Scientist: Let's start with the two chains. The target is the DUF7700 domain-containing protein from Actinomycetes: MTHANAGASADTADVEFEIAYRFPAGVVTLVVIHREFTEASMLKYEGQPGVAEILDKIRNDGYYDRGVSVYVNETESGNDYLRFDCFEREPHYHYHHLHELKAAGVEITMDYQHIAGHADSVVMNGFWHQIPFDAAANGDIRDWVIDKLGTRICVMLREAGATTLADRVDQKKVGRALLELTPYLYAAPRQD
The binder is a 64-residue minibinder, and it starts as: MRRRRSYSREEFERLAREIIDEVLEYGDDAAEIFAEVIEEIEDPRKREALRRLLEYVRRYRRRR

Predicted structure:
Amino acid sequence: MTHANAGASADTADVEFEIAYRFPAGVVTLVVIHREFTEASMLKYEGQPGVAEILDKIRNDGYYDRGVSVYVNETESGNDYLRFDCFEREPHYHYHHLHELKAAGVEITMDYQHIAGHADSVVMNGFWHQIPFDAAANGDIRDWVIDKLGTRICVMLREAGATTLADRVDQKKVGRALLELTPYLYAAPRQD
Amino acid sequence: MRRRRSYSREEFERLAREIIDEVLEYGDDAAEIFAEVIEEIEDPRKREALRRLLEYVRRYRRRR
Repeated sequence: MTHANAGASADTADVEFEIAYRFPAGVVTLVVIHREFTEASMLKYEGQPGVAEILDKIRNDGYYDRGVSVYVNETESGNDYLRFDCFEREPHYHYHHLHELKAAGVEITMDYQHIAGHADSVVMNGFWHQIPFDAAANGDIRDWVIDKLGTRICVMLREAGATTLADRVDQKKVGRALLELTPYLYAAPRQD
Repeated sequence: MRRRRSYSREEFERLAREIIDEVLEYGDDAAEIFAEVIEEIEDPRKREALRRLLEYVRRYRRRR
């Protein structure tokens, strides 16, 4: 079991794929996970909705992407309201409209202990909103994420329906957590 | 051959926190010192990560 609060393996601060690095910021926690779409990485989620389709793309179409995901979780519940997939090939981001899902009677469950906001049931219901990131217009998505969360996290949380949470955010704590996560955001995962 | 320093996970995390705290408190004087420390790090991935951190701490300080 891996603790990911700014931690890595005992021998380095190198990041590992699919390990959560958590940066508490009061009522929200920022989570950084390096993702890689390989057969090996996706087999960890075998049996989950959508994974078979991704495996088919990898096996049959040569699909590949990788990059860092940044999550904005509510600290108390672990629910993720914002996710920024800073992928090399298809960078994009999500507003997780959990309020709308709860109003529709969808139960939000967490089965992934280091990412409290990775709710498979939400994905199955199709309420995730994915917004493509235009790197030509906006530059490096990782730089963009630091800027947006450092200045507009409350606005983005309100857009995701998390209005009560947004009212409680301490922007100074978010700013400090953003500084702390920076080395993990730009660090390259170990190569094999 | 120039000496380089290897950093364990704990040492890297401590250096990152020191960069944040000292540059926020003392500004460019501290930033110049840490710029030299960063360039002595053996792992190029850690060097680049802390170069980015240093840049963002300086920007963050100016915005305050």

Colleague: Both the structures and the outcomes we'll discuss are computed, not measured; they are plausible predictions from a structural model that nobody has verified at the bench.

Scientist: Where does the binder sit?

Colleague: Mostly against the target's C-terminal part: the helical stretch from K172 to Y186, then the loop running through A187, P189 and R190 to D192. The target's D143 and I146 flank it. The binder uses helices 1 and 3. In the starting pose its L53, Y56, V57 and Y60 pack along the target's helical stretch, D21 forms a salt bridge with the target's R176, and R52 forms one with D143. The starting design is our first running best.

Scientist: Take helix 1 first. Predict the consequence of F12->V for target engagement.

Colleague: Probably weaker engagement. F12 packs on the target's A13 and P183, while V12 makes no steady contact with the target. Y56, over on helix 3, also loses its packing on T182. Valine is smaller and has no aromatic ring, so it probably can't fill the space the phenylalanine covers. The running best keeps F12.

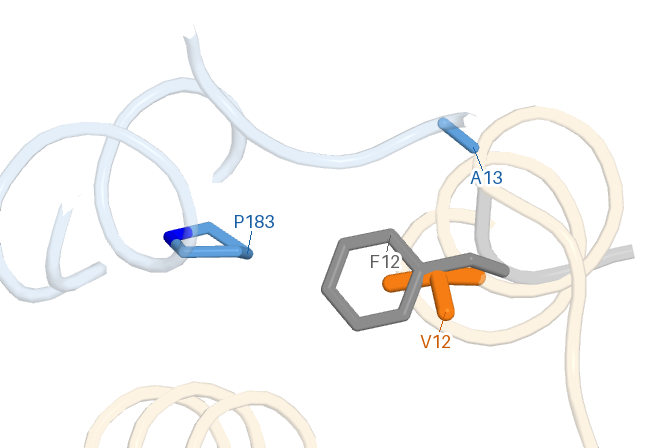
The F12->V mutation, with the old side chain in gray, the new one in orange, and the target's A13 and P183 in blue. Throughout, dashed lines are the polar contacts of just the one model drawn; the description keeps to bonds found in a majority of the models.

Scientist: Now helix 3. Does R52->K improve binding, or is it a liability?

Colleague: It is predicted to improve binding. The contacts hardly show why: R52 and K52 both form a salt bridge with the target's D143 and both pack on Y186. Lysine keeps the positive charge in a slimmer side chain, which may suit the spot better, but that is only an inference. K52 joins the running best.

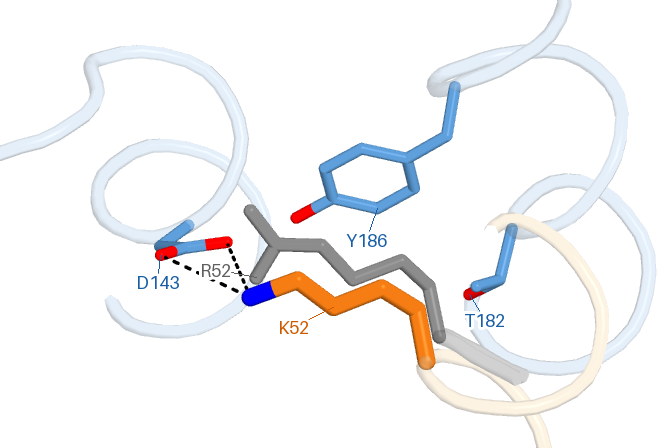
The R52->K mutation beside the target's D143, T182 and Y186.

Scientist: Back on helix 1, is the L24->A mutant a weaker or stronger partner for the target?

Colleague: Weaker, it appears, and by a large margin. Yet L24 only grazes the target's R176 and L179, and A24 has no steady contact at all. Losing so slight a touch doesn't account for so big a predicted drop. Perhaps the leucine's greasy bulk matters within the binder itself, though the contacts can't confirm that. L24 stays.

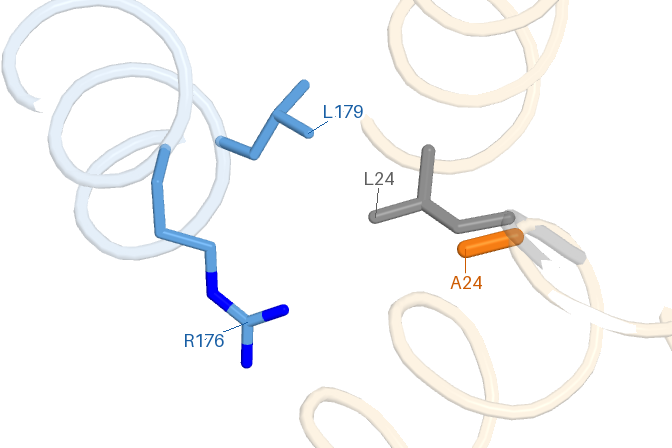
The L24->A mutation, shown with the target's R176 and L179.

Scientist: Near the start of helix 1, following R9->H, how does the binder compare with the running best in its binding to the target?

Colleague: It is predicted to bind comparably. R9 makes only glancing contacts with the target's N-terminal segment, around A4 to D11, and with Y21. H9 looks busier: it hydrogen-bonds to the target's D14 and packs on D14 and Y184. Those new contacts bring no predicted gain, and nothing in the model says what offsets them. R9 remains.

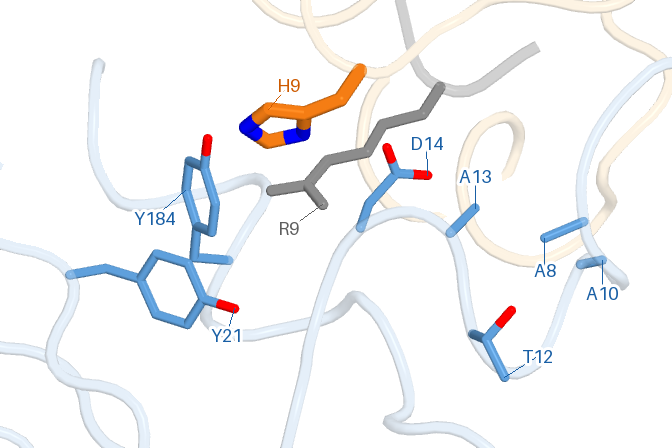
The R9->H mutation, with the target's A8, A10, T12, A13, D14, Y21 and Y184.

Scientist: Same position, different chemistry. Will R9->Q let the binder engage the target more strongly?

Colleague: Yes, more strongly, according to the model. Q9 itself does little, just brushing the target's P189, but the whole pose shifts. F12 now packs on A187, E13 on Y184 and A16 on P183, while L53 gives up its packing on P183. Glutamine is uncharged and shorter than arginine, which may let helix 1 settle closer; the rearrangement seems to matter more than any contact by Q9. Q9 is carried forward with K52.

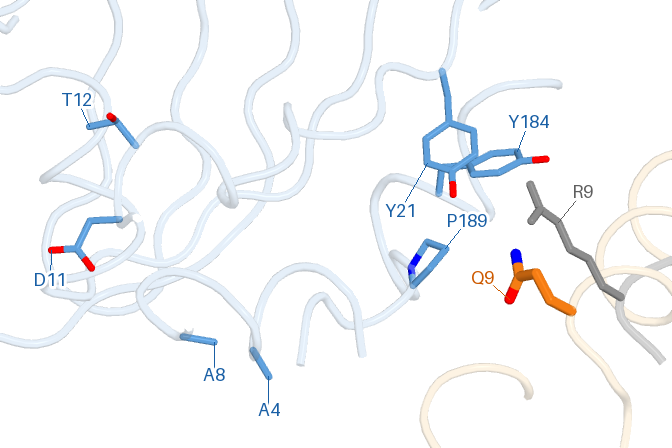
The R9->Q mutation, with the target's A4, A8, D11, T12, Y21, Y184 and P189.

Scientist: When comparing with the running best, could you tell me if the A49->Y version, on helix 3, has improved binding to the target?

Colleague: No, predicted binding has declined, and severely. A49 is a small residue packing on the target's Y186. With Y49 the model can no longer place the binder with any confidence, so there are no new contacts to interpret. The likely problem is size: tyrosine is far bulkier than alanine. A49 stays.

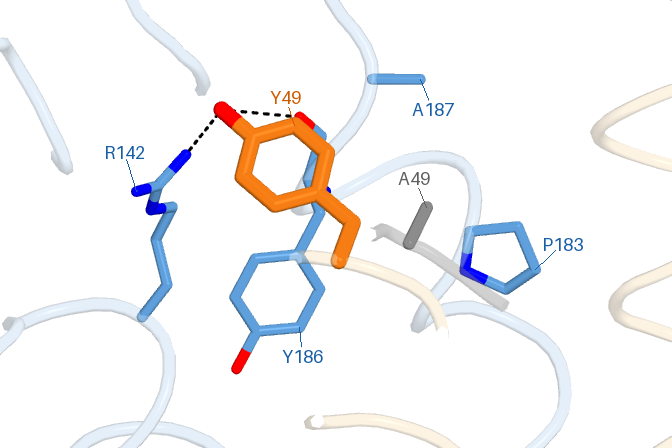
The A49->Y mutation, near the target's R142, P183, Y186 and A187.

Scientist: Further along helix 3, predict the consequence of Y60->F for target engagement.

Colleague: Probably no change in engagement. Y60's side chain hydrogen-bonds to the backbone of the target's K172 and packs on G175, R176 and L179. F60 lacks the hydroxyl, so that hydrogen bond goes, along with the packing on R176, but the ring still packs on G175 and L179. The aromatic ring probably does most of the work here. The running best keeps Y60.

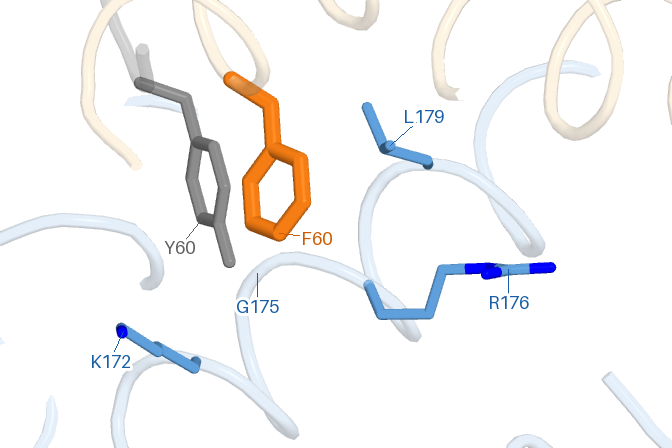
The Y60->F mutation, with the target's K172, G175, R176 and L179.

Scientist: Position 52 again. Does K52->A improve binding, or is it a liability?

Colleague: It's a liability in the predictions, and a large one. K52 forms the salt bridge with the target's D143 and packs on Y186. A52 has neither the charge nor the reach for that, and the model loses its confident pose. With arginine and lysine both able to make the bridge, a long, positive side chain looks like the real requirement. K52 stays.

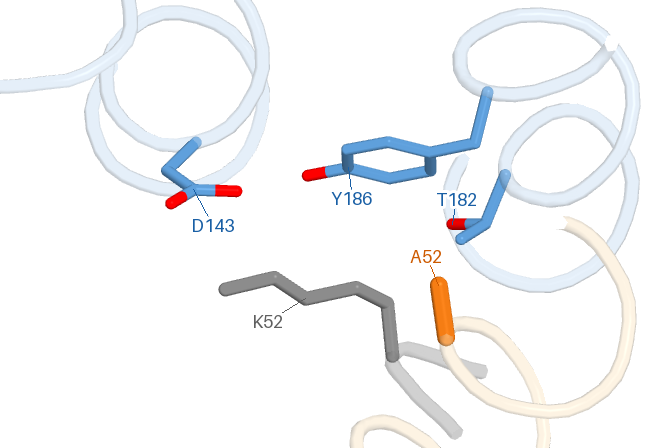
The K52->A mutation, beside the target's D143, T182 and Y186.

Scientist: Is the K46->A mutant, one helical turn or so before K52, a weaker or stronger partner for the target?

Colleague: Weaker, it appears, and by a lot. K46 only skims the target's A187, and A46 only skims T12 and A13, but the pose moves. A49 and L53 gain packing on P183, while F12 loses A187, A16 loses P183 and Y56 loses T182. Those losses may contribute, but so light a contact by K46 leaves the size of the drop unexplained. K46 stays.

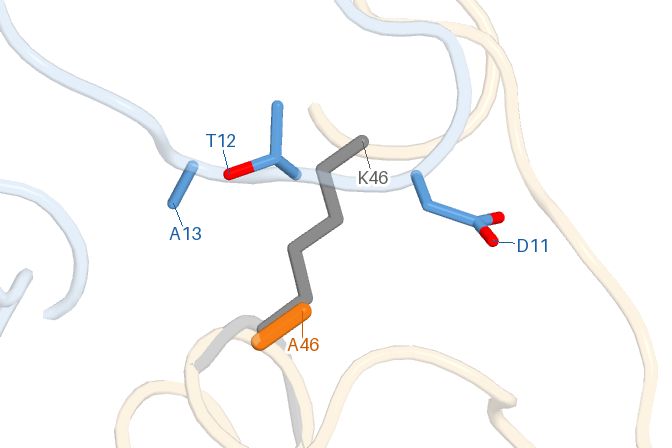
The K46->A mutation, with the old binder laid onto the new pose and the target's D11, T12 and A13 drawn.

Scientist: Following A49->R, how does the binder compare with the running best in its binding to the target?

Colleague: It is predicted to bind worse. R49 makes plenty of contacts of its own: a salt bridge with the target's D14, a hydrogen bond to the backbone of P183, and packing on D14, P183, Y186 and A187. L24 gains packing on L179, and L53 on P183. Against that, helix 1 loses F12 on A187, E13 on Y184 and A16 on P183. As with tyrosine, a big side chain here probably disturbs how the helices sit. A49 is retained.

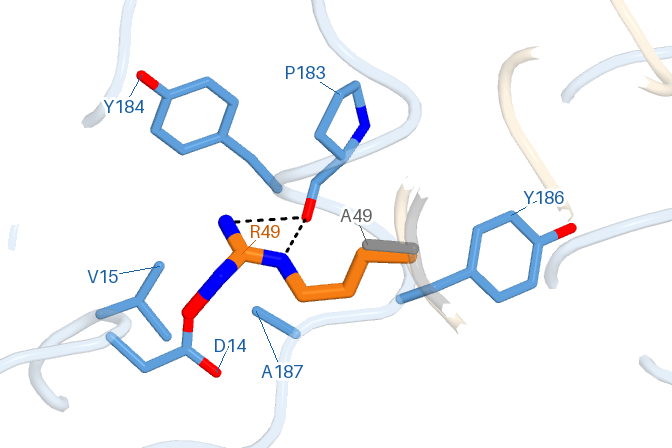
The A49->R mutation, with the old binder laid onto the new pose, near the target's D14, V15, P183, Y184, Y186 and A187.

Scientist: At the start of helix 3, will R45->E let the binder engage the target more strongly?

Colleague: Yes, more strongly, as modelled. R45 lightly touches the target's Y186 and A187; E45 touches those plus A188 and R190, still lightly. The clearer change is at Q9, which now packs on P189, hydrogen-bonds through its side chain to the backbone of R190, and through its own backbone to D192. Swapping positive for negative near the target's positive R190 probably helps, though no salt bridge is seen. E45 joins K52 and Q9 in the running best.

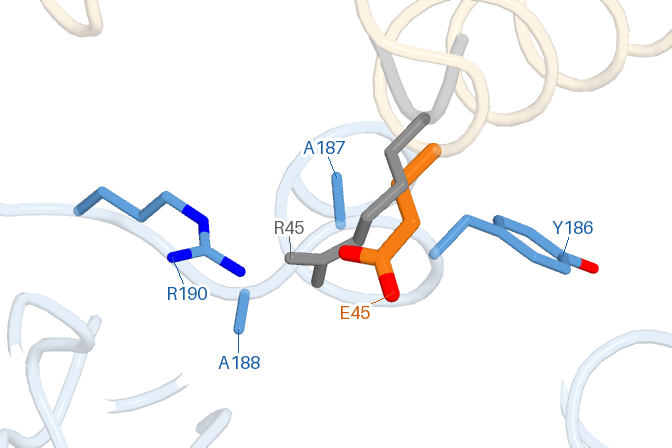
The R45->E mutation, with the target's Y186, A187, A188 and R190.

Scientist: In the loop just before helix 1, when comparing with the running best, has the S8->R version improved binding to the target?

Colleague: No, predicted binding is on a par. S8 merely brushes the target's D192, whereas R8 packs on it and hydrogen-bonds to its backbone. Meanwhile L53 gains packing on P183 and L50 loses it. The extra contact at this edge of the interface seems to add little. S8 stays.

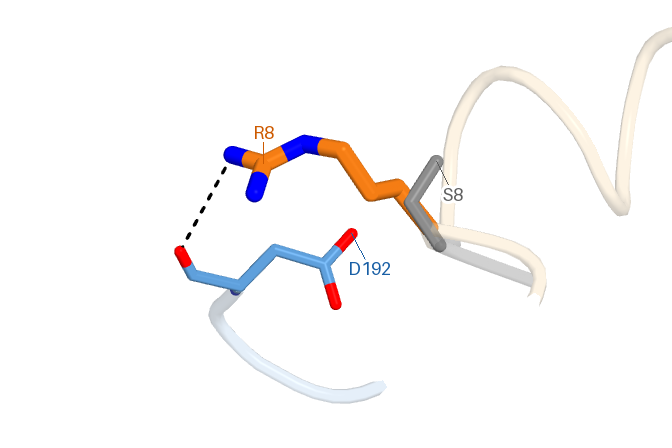
The S8->R mutation, shown with the target's D192.

Scientist: Predict the consequence of E45->D for target engagement.

Colleague: Probably no change in engagement. E45 has its light touches on the target's Y186, A187, A188 and R190; D45 packs on A187 instead. Aspartate is shorter but just as negative, which fits the idea that charge matters more than length here. E45 is kept.

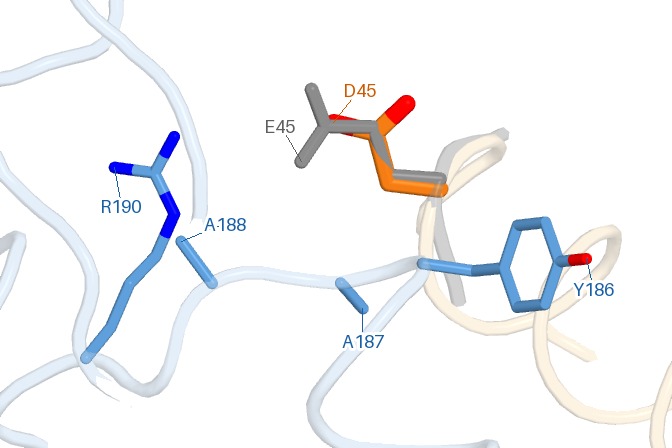
The E45->D mutation, with the target's Y186, A187, A188 and R190.

Scientist: In the middle of helix 3, does L53->F improve binding, or is it a liability?

Colleague: A liability, and the predicted loss is large. L53 packs on the target's L179 and T182; F53 packs on T182 and P183 instead, and A49 picks up A187. Elsewhere, D21 loses its salt bridge with R176 and Y60 its hydrogen bond to the backbone of K172. The bulkier, flat ring probably fits poorly where leucine sits, and losing the salt bridge may add to the cost. L53 stays.

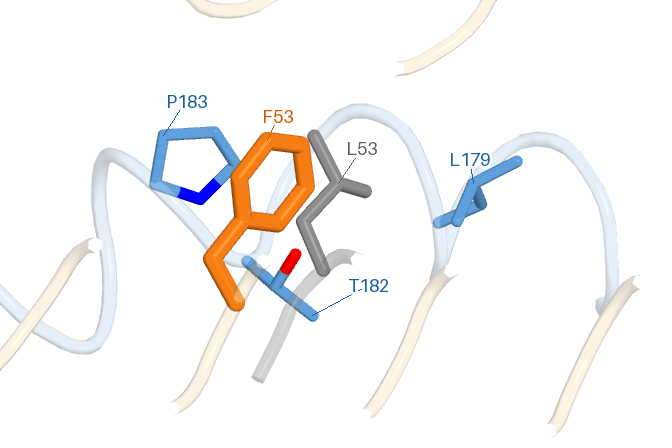
The L53->F mutation, with the target's L179, T182 and P183.

Scientist: The running best has changed since Y60 was last tested. Is the Y60->F mutant a weaker or stronger partner for the target now?

Colleague: Apparently neither. The hydrogen bond to the backbone of the target's K172 disappears again, but this time F60 keeps all the packing, on G175, R176 and L179. That again suggests the ring counts for more than the hydroxyl. Y60 stays.

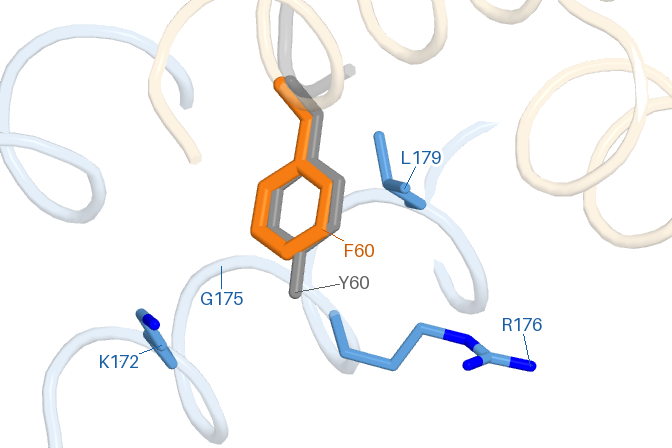
The Y60->F mutation in the later running best, with the target's K172, G175, R176 and L179.

Scientist: Following L50->Y, also on helix 3, how does the binder compare with the running best in its binding to the target?

Colleague: It is predicted to bind worse. Both L50 and Y50 pack on the target's P183, and F12, A49 and L53 even gain packing, on Y184, P183 and P183 respectively. But Q9 loses its hydrogen bonds to R190 and D192, and Y60 loses the one to K172. The larger, more polar tyrosine probably shifts its neighbours, with the Q9 losses the likelier cost, since Y60 can do without its bond. L50 stays.

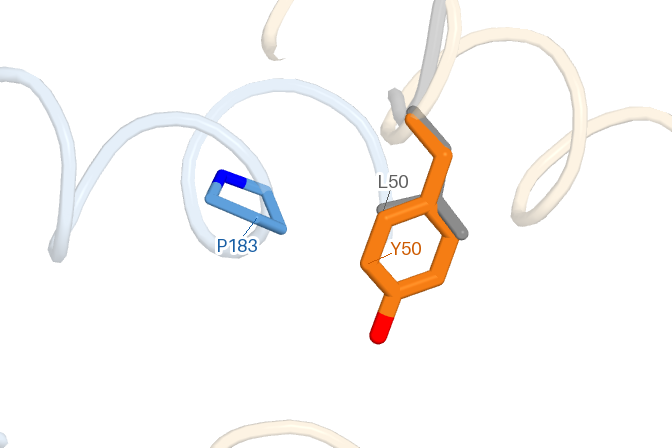
The L50->Y mutation, with the target's P183.

Scientist: So which design comes out on top?

Colleague: The running best with R9->Q, R45->E and R52->K, predicted to be far better than the start: MRRRRSYSQEEFERLAREIIDEVLEYGDDAAEIFAEVIEEIEDPEKREALRKLLEYVRRYRRRR

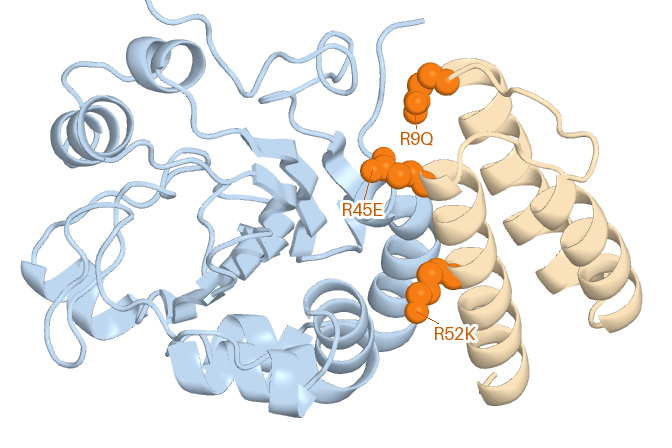
The whole final complex, target in pale blue and binder in pale orange, with the side chains that differ from the start as orange spheres.

Scientist: What does this target want from a binder, then?

Colleague: The predictions favor a greasy core facing the target's helical stretch and P183. Keep phenylalanine at 12, and leucine at 50 and 53, where the larger aromatics tried do worse. Leucine at 24 also matters, for reasons the contacts leave open. Position 60 wants an aromatic ring, with or without the hydroxyl.

Scientist: And the charged positions?

Colleague: Position 52 needs a long, positive side chain for the target's D143, with lysine predicted to beat arginine. Position 45 favors a negative one near R190, and glutamate and aspartate do equally well. D21 pairs with R176, but it is never mutated, so its own worth is untested. Keep lysine at 46, though its role is unclear.

Scientist: What about the ends, and what to avoid?

Colleague: Glutamine at 9 is favored over arginine, and it reaches the target's final loop once E45 is present. Position 8 is tolerant. Avoid bulk at 49, where tyrosine and arginine both do worse, and don't trim 12, 24, 46 or 52. And don't judge a mutation by its new contacts alone: H9, R8 and R49 all gain some without any predicted benefit.